# Pairing a minibinder with a strand of acyl-CoA thioesterase

An exposed β-strand offers backbone hydrogen bonds to a partner, but that partner must also accommodate its mixture of greasy, polar and charged side chains. This is the problem facing a 70-residue minibinder on an acyl-CoA thioesterase from Bacteroidia. All structures and binding changes described here are computed, and none has been checked by experiment.

Target sequence: MMKFNHSLPVQIRFNDTDPAQHVNNSVYQEYLDLGRLAYFRKVMGRTMVFNDLSLVIASIKIDFFKPVLLSDRIRVETRITTLGNKSLEMVQQVVRAGEEEPCAVGTTVLVCFDYRHQRSEVIPERWREKINRFEGAV

Starting binder: SFEVTPGARKVSEKTRRIGNRRARLTLYRNPDGTYEILLRFEDIPWLVVHFRGAPSEAEVLRAAESYRLQ

Predicted starting complex, target first:
């Protein structure tokens, strides 16, 4: 079972749900976005933009497993699972309080990108060191 | 990765406006009866957005149409 060192509680809003009070599948990406931003703030101390470099999403996949209800208390757990040369993979899950099995799982590839020169770049060593310190250099 | 579920059958492929961008949405039905959708923007060819496991066509379409770039 994958271990997560970062968790963000998320408040479900009435407008997140349909008439049956299930969270719309369209809203899960917003929860994942919140978790991802909080993760980078915690791990790197900044947003995803450093010295003209940023981490941009190259792919995102969201798997839906079970519904979340308006009355549920949820959290988003976030982990970087792979550090490549110019890219990284991140896994996130939406989980109900008191449960281990996710309601949804997000899998994201982020690429280090220089938007001034419009090209991918090698992930800076400072970023790599901070991620490894947080995740245990796995 | 970007690959659809093995055995998925294409249901439709349409170009739609999502936000201010044109995107191709390719909808599949999986062997387990769930739906998945692949979303590709015409002006961002490297970006792939993939939603999988929705119980209905309407739900997976809504998820894709609600996607907003960071």
């Amino acid at each position: 079972m994958m271990k997560f060192n970062h968790s963000l509680p998320v408040q479900i809003r009435f407008n997140d749900t349909d008439p049956a009070q299930h969270v719309n599948n369209s809203v899960y990406q917003e929860y994942l976005d919140l978790g991802r931003l909080a993760y980078f703030r915690k791990v790197m101390g900044r947003t995803m933009v450093f010295n003209d470099l940023s981490l941009v999403i190259a792919s995102i996949k969201i798997d839906f497993f079970k519904p979340v209800l308006l009355s549920d208390r949820i959290r988003v757990e976030t982990r970087i699972t792979t550090l490549g040369n110019k890219s990284l993979e991140m896994v996130q899950q939406v989980v109900r309080a008191g449960e281990e099995e996710p309601c949804a799982v997000g899998t994201t590839v982020l690429v280090c990108f220089d938007y001034r020169h419009q090209r991918s770049e090698v992930i800076p060593e400072r970023w790599r060191e901070k991620i490894n310190r947080f995740e245990g250099a796995v | 990765s970007f690959e659809v579920t093995p055995g998925a059958r294409k249901v439709s492929e349409k170009t739609r406006r999502i936000g201010n961008r044109r995107a191709r949405l390719t909808l599949y039905r999986n062997p387990d009866g769930t739906y998945e959708i692949l979303l590709r923007f015409e002006d961002i060819p490297w970006l792939v957005v993939h939603f999988r496991g929705a119980p209905s066509e309407a739900e997976v379409l809504r998820a894709a149409e609600s996607y907003r770039l960071q």

Binder residues Val48, His50 and Arg52 pair their backbone with target Ala58, Ile60, Ile62 and Phe64. Each candidate edits the working design, the best binder so far.

## 1. F51N

Binder Phe51 rests against target Ile62 and Phe64. What happens when it becomes asparagine?

Prediction: The modelled interaction gets much weaker. Asn51 still touches target Phe64 but loses Ile62, suggesting that a small polar side chain covers this hydrophobic patch poorly.

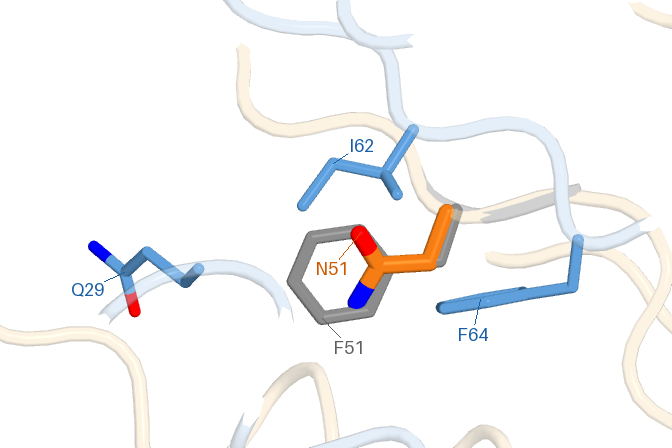
F51N, with the old side chain in gray, the new one in orange and target Gln29, Ile62 and Phe64 in blue. Throughout, dashed lines are the polar contacts of just the one model drawn; the discussion ignores those that don't recur across predictions.

## 2. R52Q and R62Q

Binder Arg52 forms a salt bridge with target Asp63 near positively charged Lys61, while binder Arg62 grazes target Asn24 and Ser26. What if both become glutamine?

Prediction: This candidate is predicted to bind much more weakly. Gln52 keeps the backbone pairing and hydrogen-bonds to target Lys61, but the salt bridge disappears. That loss is a likely cause, although the edits are not separated.

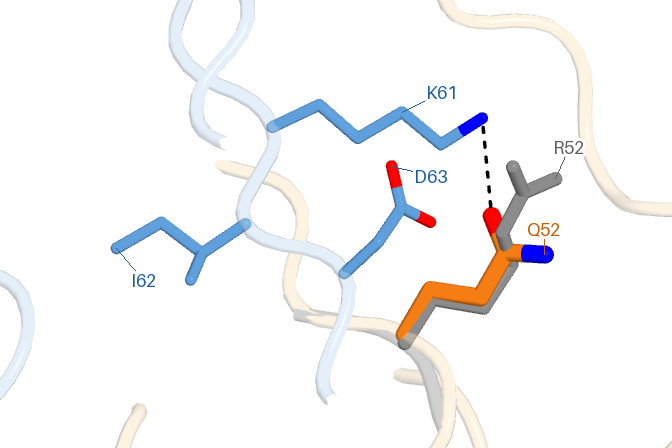
R52Q beside target Lys61, Ile62 and Asp63.

## 3. V49I, F51W and Q70L

Binder Val49 touches target Ile60, Phe51 meets target Ile62 and Phe64, and Gln70 hydrogen-bonds to target Asp33. How do isoleucine, tryptophan and leucine fare in their places?

Prediction: Together they are predicted to destabilize the complex greatly. No reliable binding arrangement emerges, so contacts cannot show which edit is responsible.

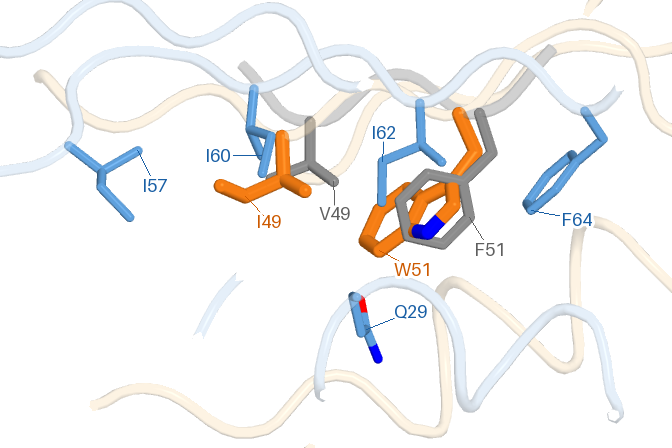
F51W and V49I with target Gln29, Ile57, Ile60, Ile62 and Phe64.

## 4. T5P

Binder Thr5 lies in a loop with no lasting target contact. Does proline there matter?

Prediction: The modelled interaction becomes far weaker. Pro5 makes no lasting contact either, leaving the result unexplained by the interface. Its restricted backbone might disturb the binder's fold.

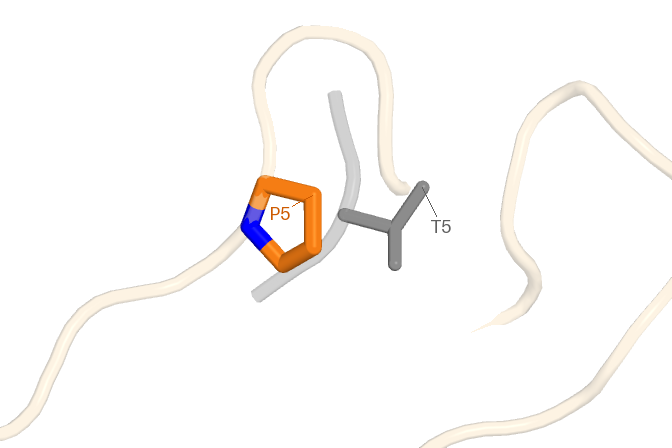
T5P, with no target residue near enough to draw.

## 5. R52K

Binder Arg52 lies against target Asp63 and pairs with its charge. What follows from substituting lysine, also positive?

Prediction: The candidate is predicted to bind more weakly. Lys52 still touches target Asp63 but forms no salt bridge. Arginine's longer reach and forked tip probably suit this geometry better.

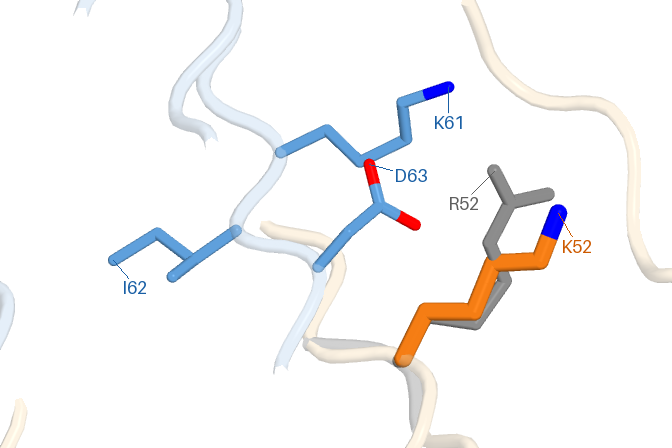
R52K near target Lys61, Ile62 and Asp63.

## 6. F51Y

The ring of binder Phe51 covers target Ile62 and Phe64. What does adding a hydroxyl do?

Prediction: The edit is predicted to stabilize the complex and enters the working design. Tyr51 keeps both contacts, so these alone do not explain the gain. Its hydroxyl may suit the polar surroundings near target Gln29.

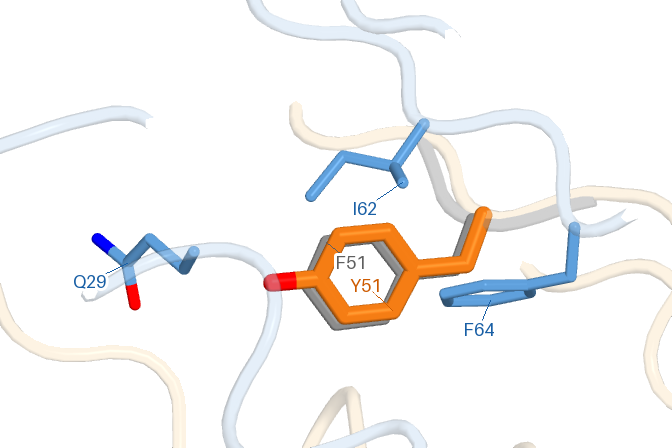
F51Y with target Gln29, Ile62 and Phe64.

## 7. G53E and E59N

Binder Gly53, in the pairing strand, brushes target Phe64, and Glu59, in the binder's helix, brushes target Asn25. What if the first gains a negative charge and the second loses one?

Prediction: Binding is expected to be much weaker, and the binder cannot be placed with confidence. Glu53 might be repelled by target Asp63, but either edit could contribute.

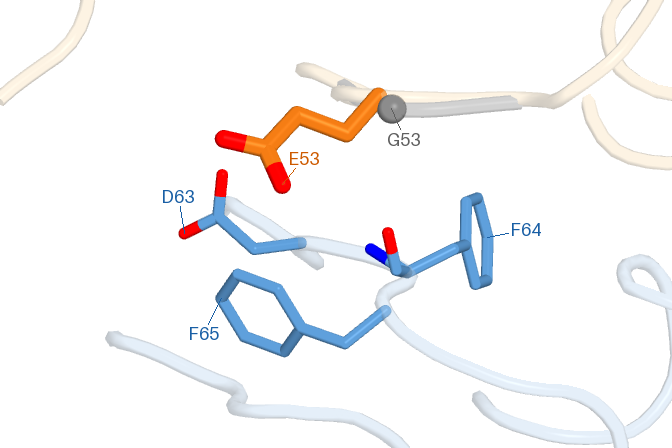
G53E laid onto the earlier design's pose, beside target Asp63, Phe64 and Phe65.

## 8. H50L, A54V and Y67F

Binder His50 leans on target Lys61, Ala54 just reaches target Asn25 and Phe64, and Tyr67 meets target Gln29 and Ile60. What comes of making all three more hydrophobic?

Prediction: The modelled interaction gets stronger, and all three edits carry forward. Leu50 and Phe67 keep the same partners, while Val54 now sits firmly against target Asn25 and Phe64. Binder Phe2 also gains target Ile60 and Lys61. Fuller packing plausibly helps, though no single edit can take the credit.

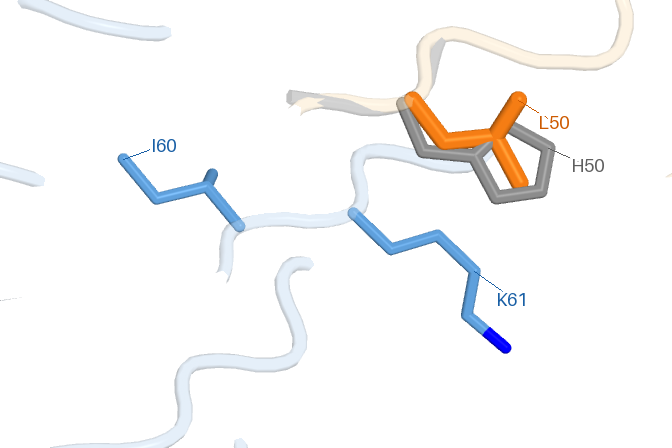
H50L alongside target Ile60 and Lys61.

## 9. Y51W and E59L

Binder Tyr51 contacts target Ile62 and Phe64, and binder Glu59 sits near the like charge of target Asp18. How does a larger ring at 51 combine with leucine at 59?

Prediction: This pair is predicted to bind far more weakly. Trp51 retains both contacts, and Leu59 only skims target Asn25. The cause is unclear, although tryptophan's presence in candidate 3 too hints that it is oversized.

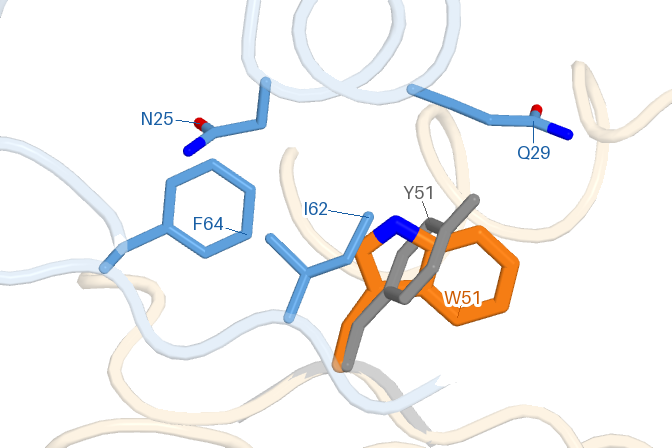
Y51W among target Asn25, Gln29, Ile62 and Phe64.

## 10. G53E

Binder Gly53 makes only glancing contact with target Phe64. What does glutamate do here on its own?

Prediction: It is predicted to destabilize the complex severely, again leaving no dependable placement. This edit alone could therefore account for candidate 7, perhaps through repulsion from target Asp63.

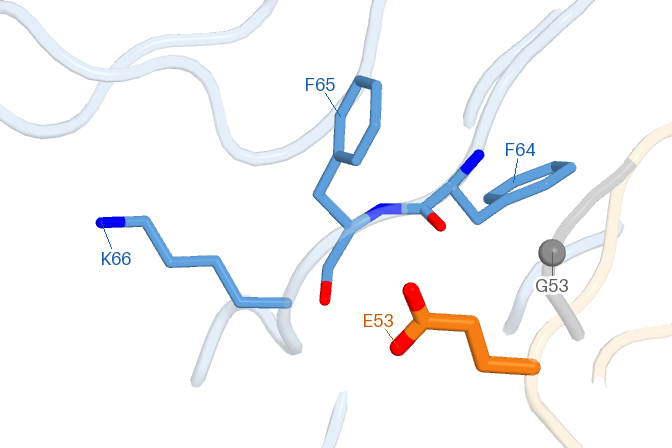
G53E superimposed on the earlier design's pose, with target Phe64, Phe65 and Lys66.

## 11. L47I and F67L

In the binder's loops, Leu47 touches target Ile57 and Ala58, and Phe67 touches target Gln29 and Ile60. How do different hydrophobic shapes compare?

Prediction: The computed interaction is much weaker. Ile47 loses target Ile57, Leu67 scarcely reaches its partners, and binder Gln70 leaves target Asp33. Poorer packing seems to outweigh a new hydrogen bond from binder Tyr51 to target Gln29.

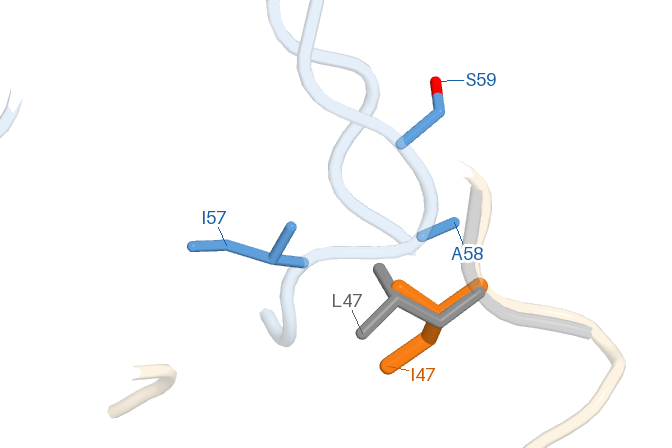
L47I next to target Ile57, Ala58 and Ser59.

## 12. R17T and L50Q

Binder Arg17, in the first strand, has no persistent target contact, while Leu50 lies along target Lys61. What is the effect of threonine and glutamine, respectively?

Prediction: The modelled interaction is about unchanged, and neither edit is kept. Gln50 preserves the backbone bonds and the contact with target Lys61, although binder Gln70 loses target Asp33. Position 50 appears tolerant, probably because its hydrogen bonds come from the backbone.

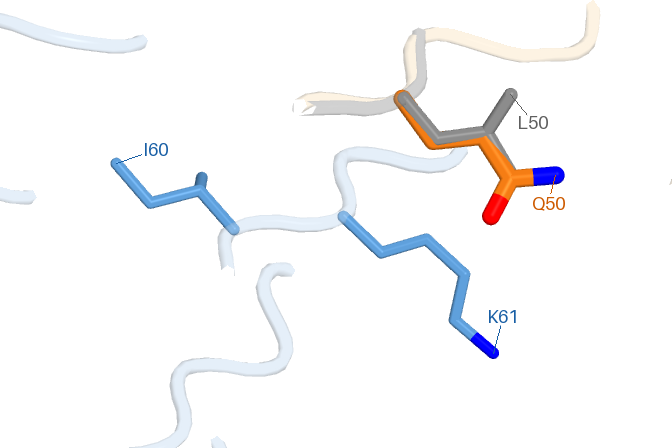
L50Q with target Ile60 and Lys61.

## 13. R52G

Binder Arg52 engages target Ile62 and Phe64 through its backbone and target Asp63 through its side chain. What if that side chain is removed?

Prediction: The candidate is predicted to bind much more weakly. Gly52 keeps the backbone bonds but loses both packing and salt bridge with target Asp63. All three replacements tried here point to that bridge, and glycine may also loosen the strand.

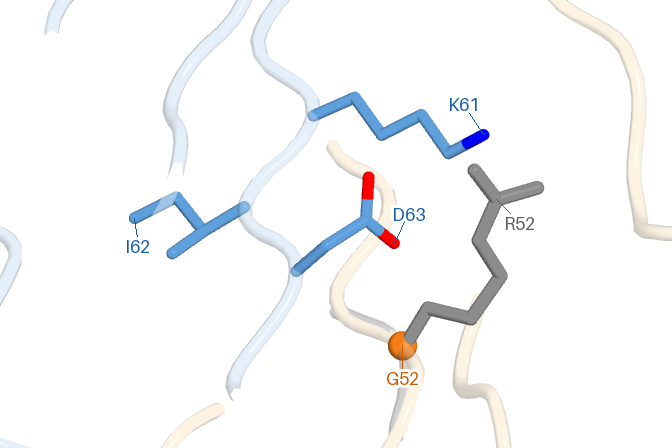
R52G opposite target Lys61, Ile62 and Asp63.

## 14. V54K

Binder Val54 nestles against target Asn25 and Phe64. How does a long, charged lysine compare?

Prediction: The modelled interaction weakens sharply. Lys54 keeps both contacts and hydrogen-bonds to target Asn25, but binder Gln70 loses target Asp33. A compact, strand-favoring residue may be worth more here than an added hydrogen bond.

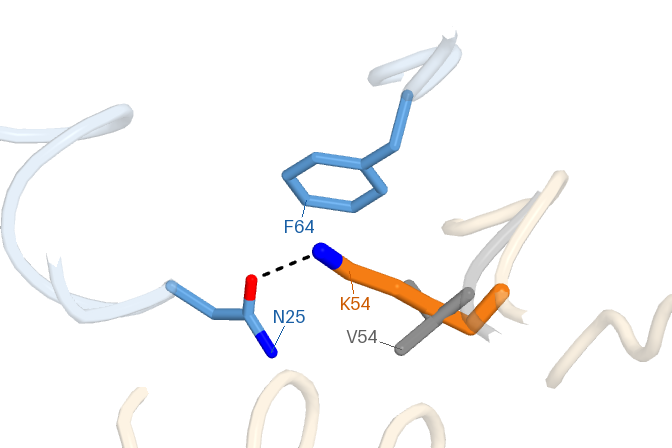
V54K beside target Asn25 and Phe64.

## 15. F2L

Phe2, near the binder's amino terminus, spans target Ser59, Ile60 and Lys61. What happens with the smaller leucine?

Prediction: This candidate is predicted to bind more tightly and becomes the working design. Leu2 keeps target Ser59 and Lys61 but gives up Ile60. The contacts do not explain the gain, though leucine may fit with less strain.

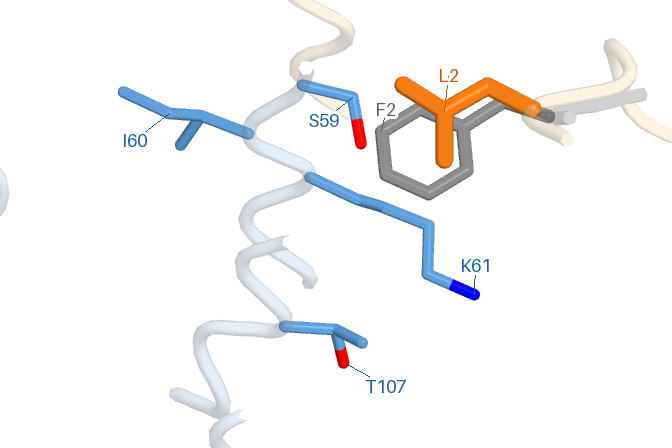
F2L with target Ser59, Ile60, Lys61 and Thr107.

## 16. G53F and R62I

Binder Gly53 hardly meets target Phe64, and Arg62 in the binder's helix grazes target Ser26. What do two hydrophobic replacements bring?

Prediction: They are predicted to stabilize the complex, and both are kept. Phe53 settles against target Asp63 and Phe65, while Ile62 remains peripheral. The new ring contacts are the likelier cause, though untested alone. They also suggest that glutamate's problem here is charge rather than size.

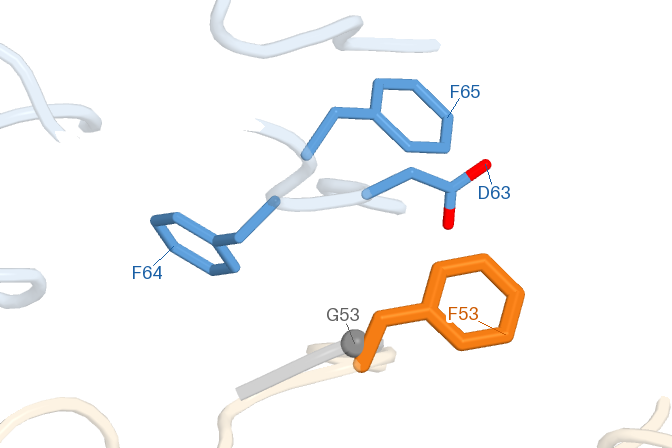
G53F near target Asp63, Phe64 and Phe65.

## 17. V49M

Binder Val49 sits in the pairing strand against target Ile60. What does the longer, more flexible methionine do?

Prediction: The modelled interaction gets much weaker. Met49 still touches target Ile60, but binder Phe67 loses that residue and binder Ala63 loses target Ser26. The extra length may push neighboring binder residues away.

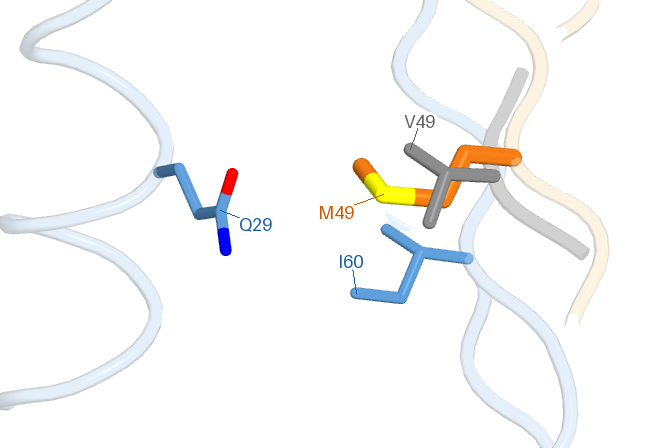
V49M with target Gln29 and Ile60.

## What this target wants from a binder

The best design is candidate 16, carrying F2L, H50L, F51Y, G53F, A54V, R62I and Y67F. It has a confidently modelled interface and is predicted to bind much more tightly than the starting binder.

Final binder: SLEVTPGARKVSEKTRRIGNRRARLTLYRNPDGTYEILLRFEDIPWLVVLYRFVPSEAEVLIAAESFRLQ

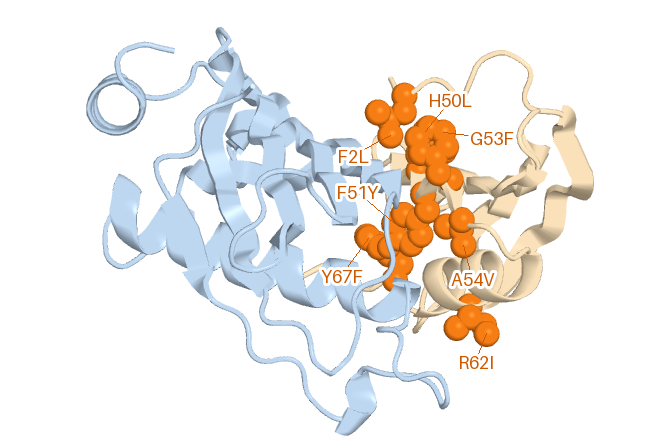
The final complex, with the target pale blue, the binder pale orange and side chains that differ from the start as orange spheres.

The predictions favor backbone pairing through binder positions 48, 50 and 52, with some freedom of side chain at 50. Along that strand they favor compact valine at 49 against target Ile60, tyrosine at 51 over target Ile62 and Phe64, and arginine at 52 for the salt bridge to target Asp63.

Around this core, the models prefer leucine at binder position 2. Combined edits give less direct support for leucine at 47, valine at 54, and phenylalanine at both 53 and 67, facing target Phe65 and Ile60 respectively.

On the binder, the predictions argue against replacing Arg52, and against proline at 5, methionine at 49, asparagine or possibly tryptophan at 51, glutamate at 53 and lysine at 54.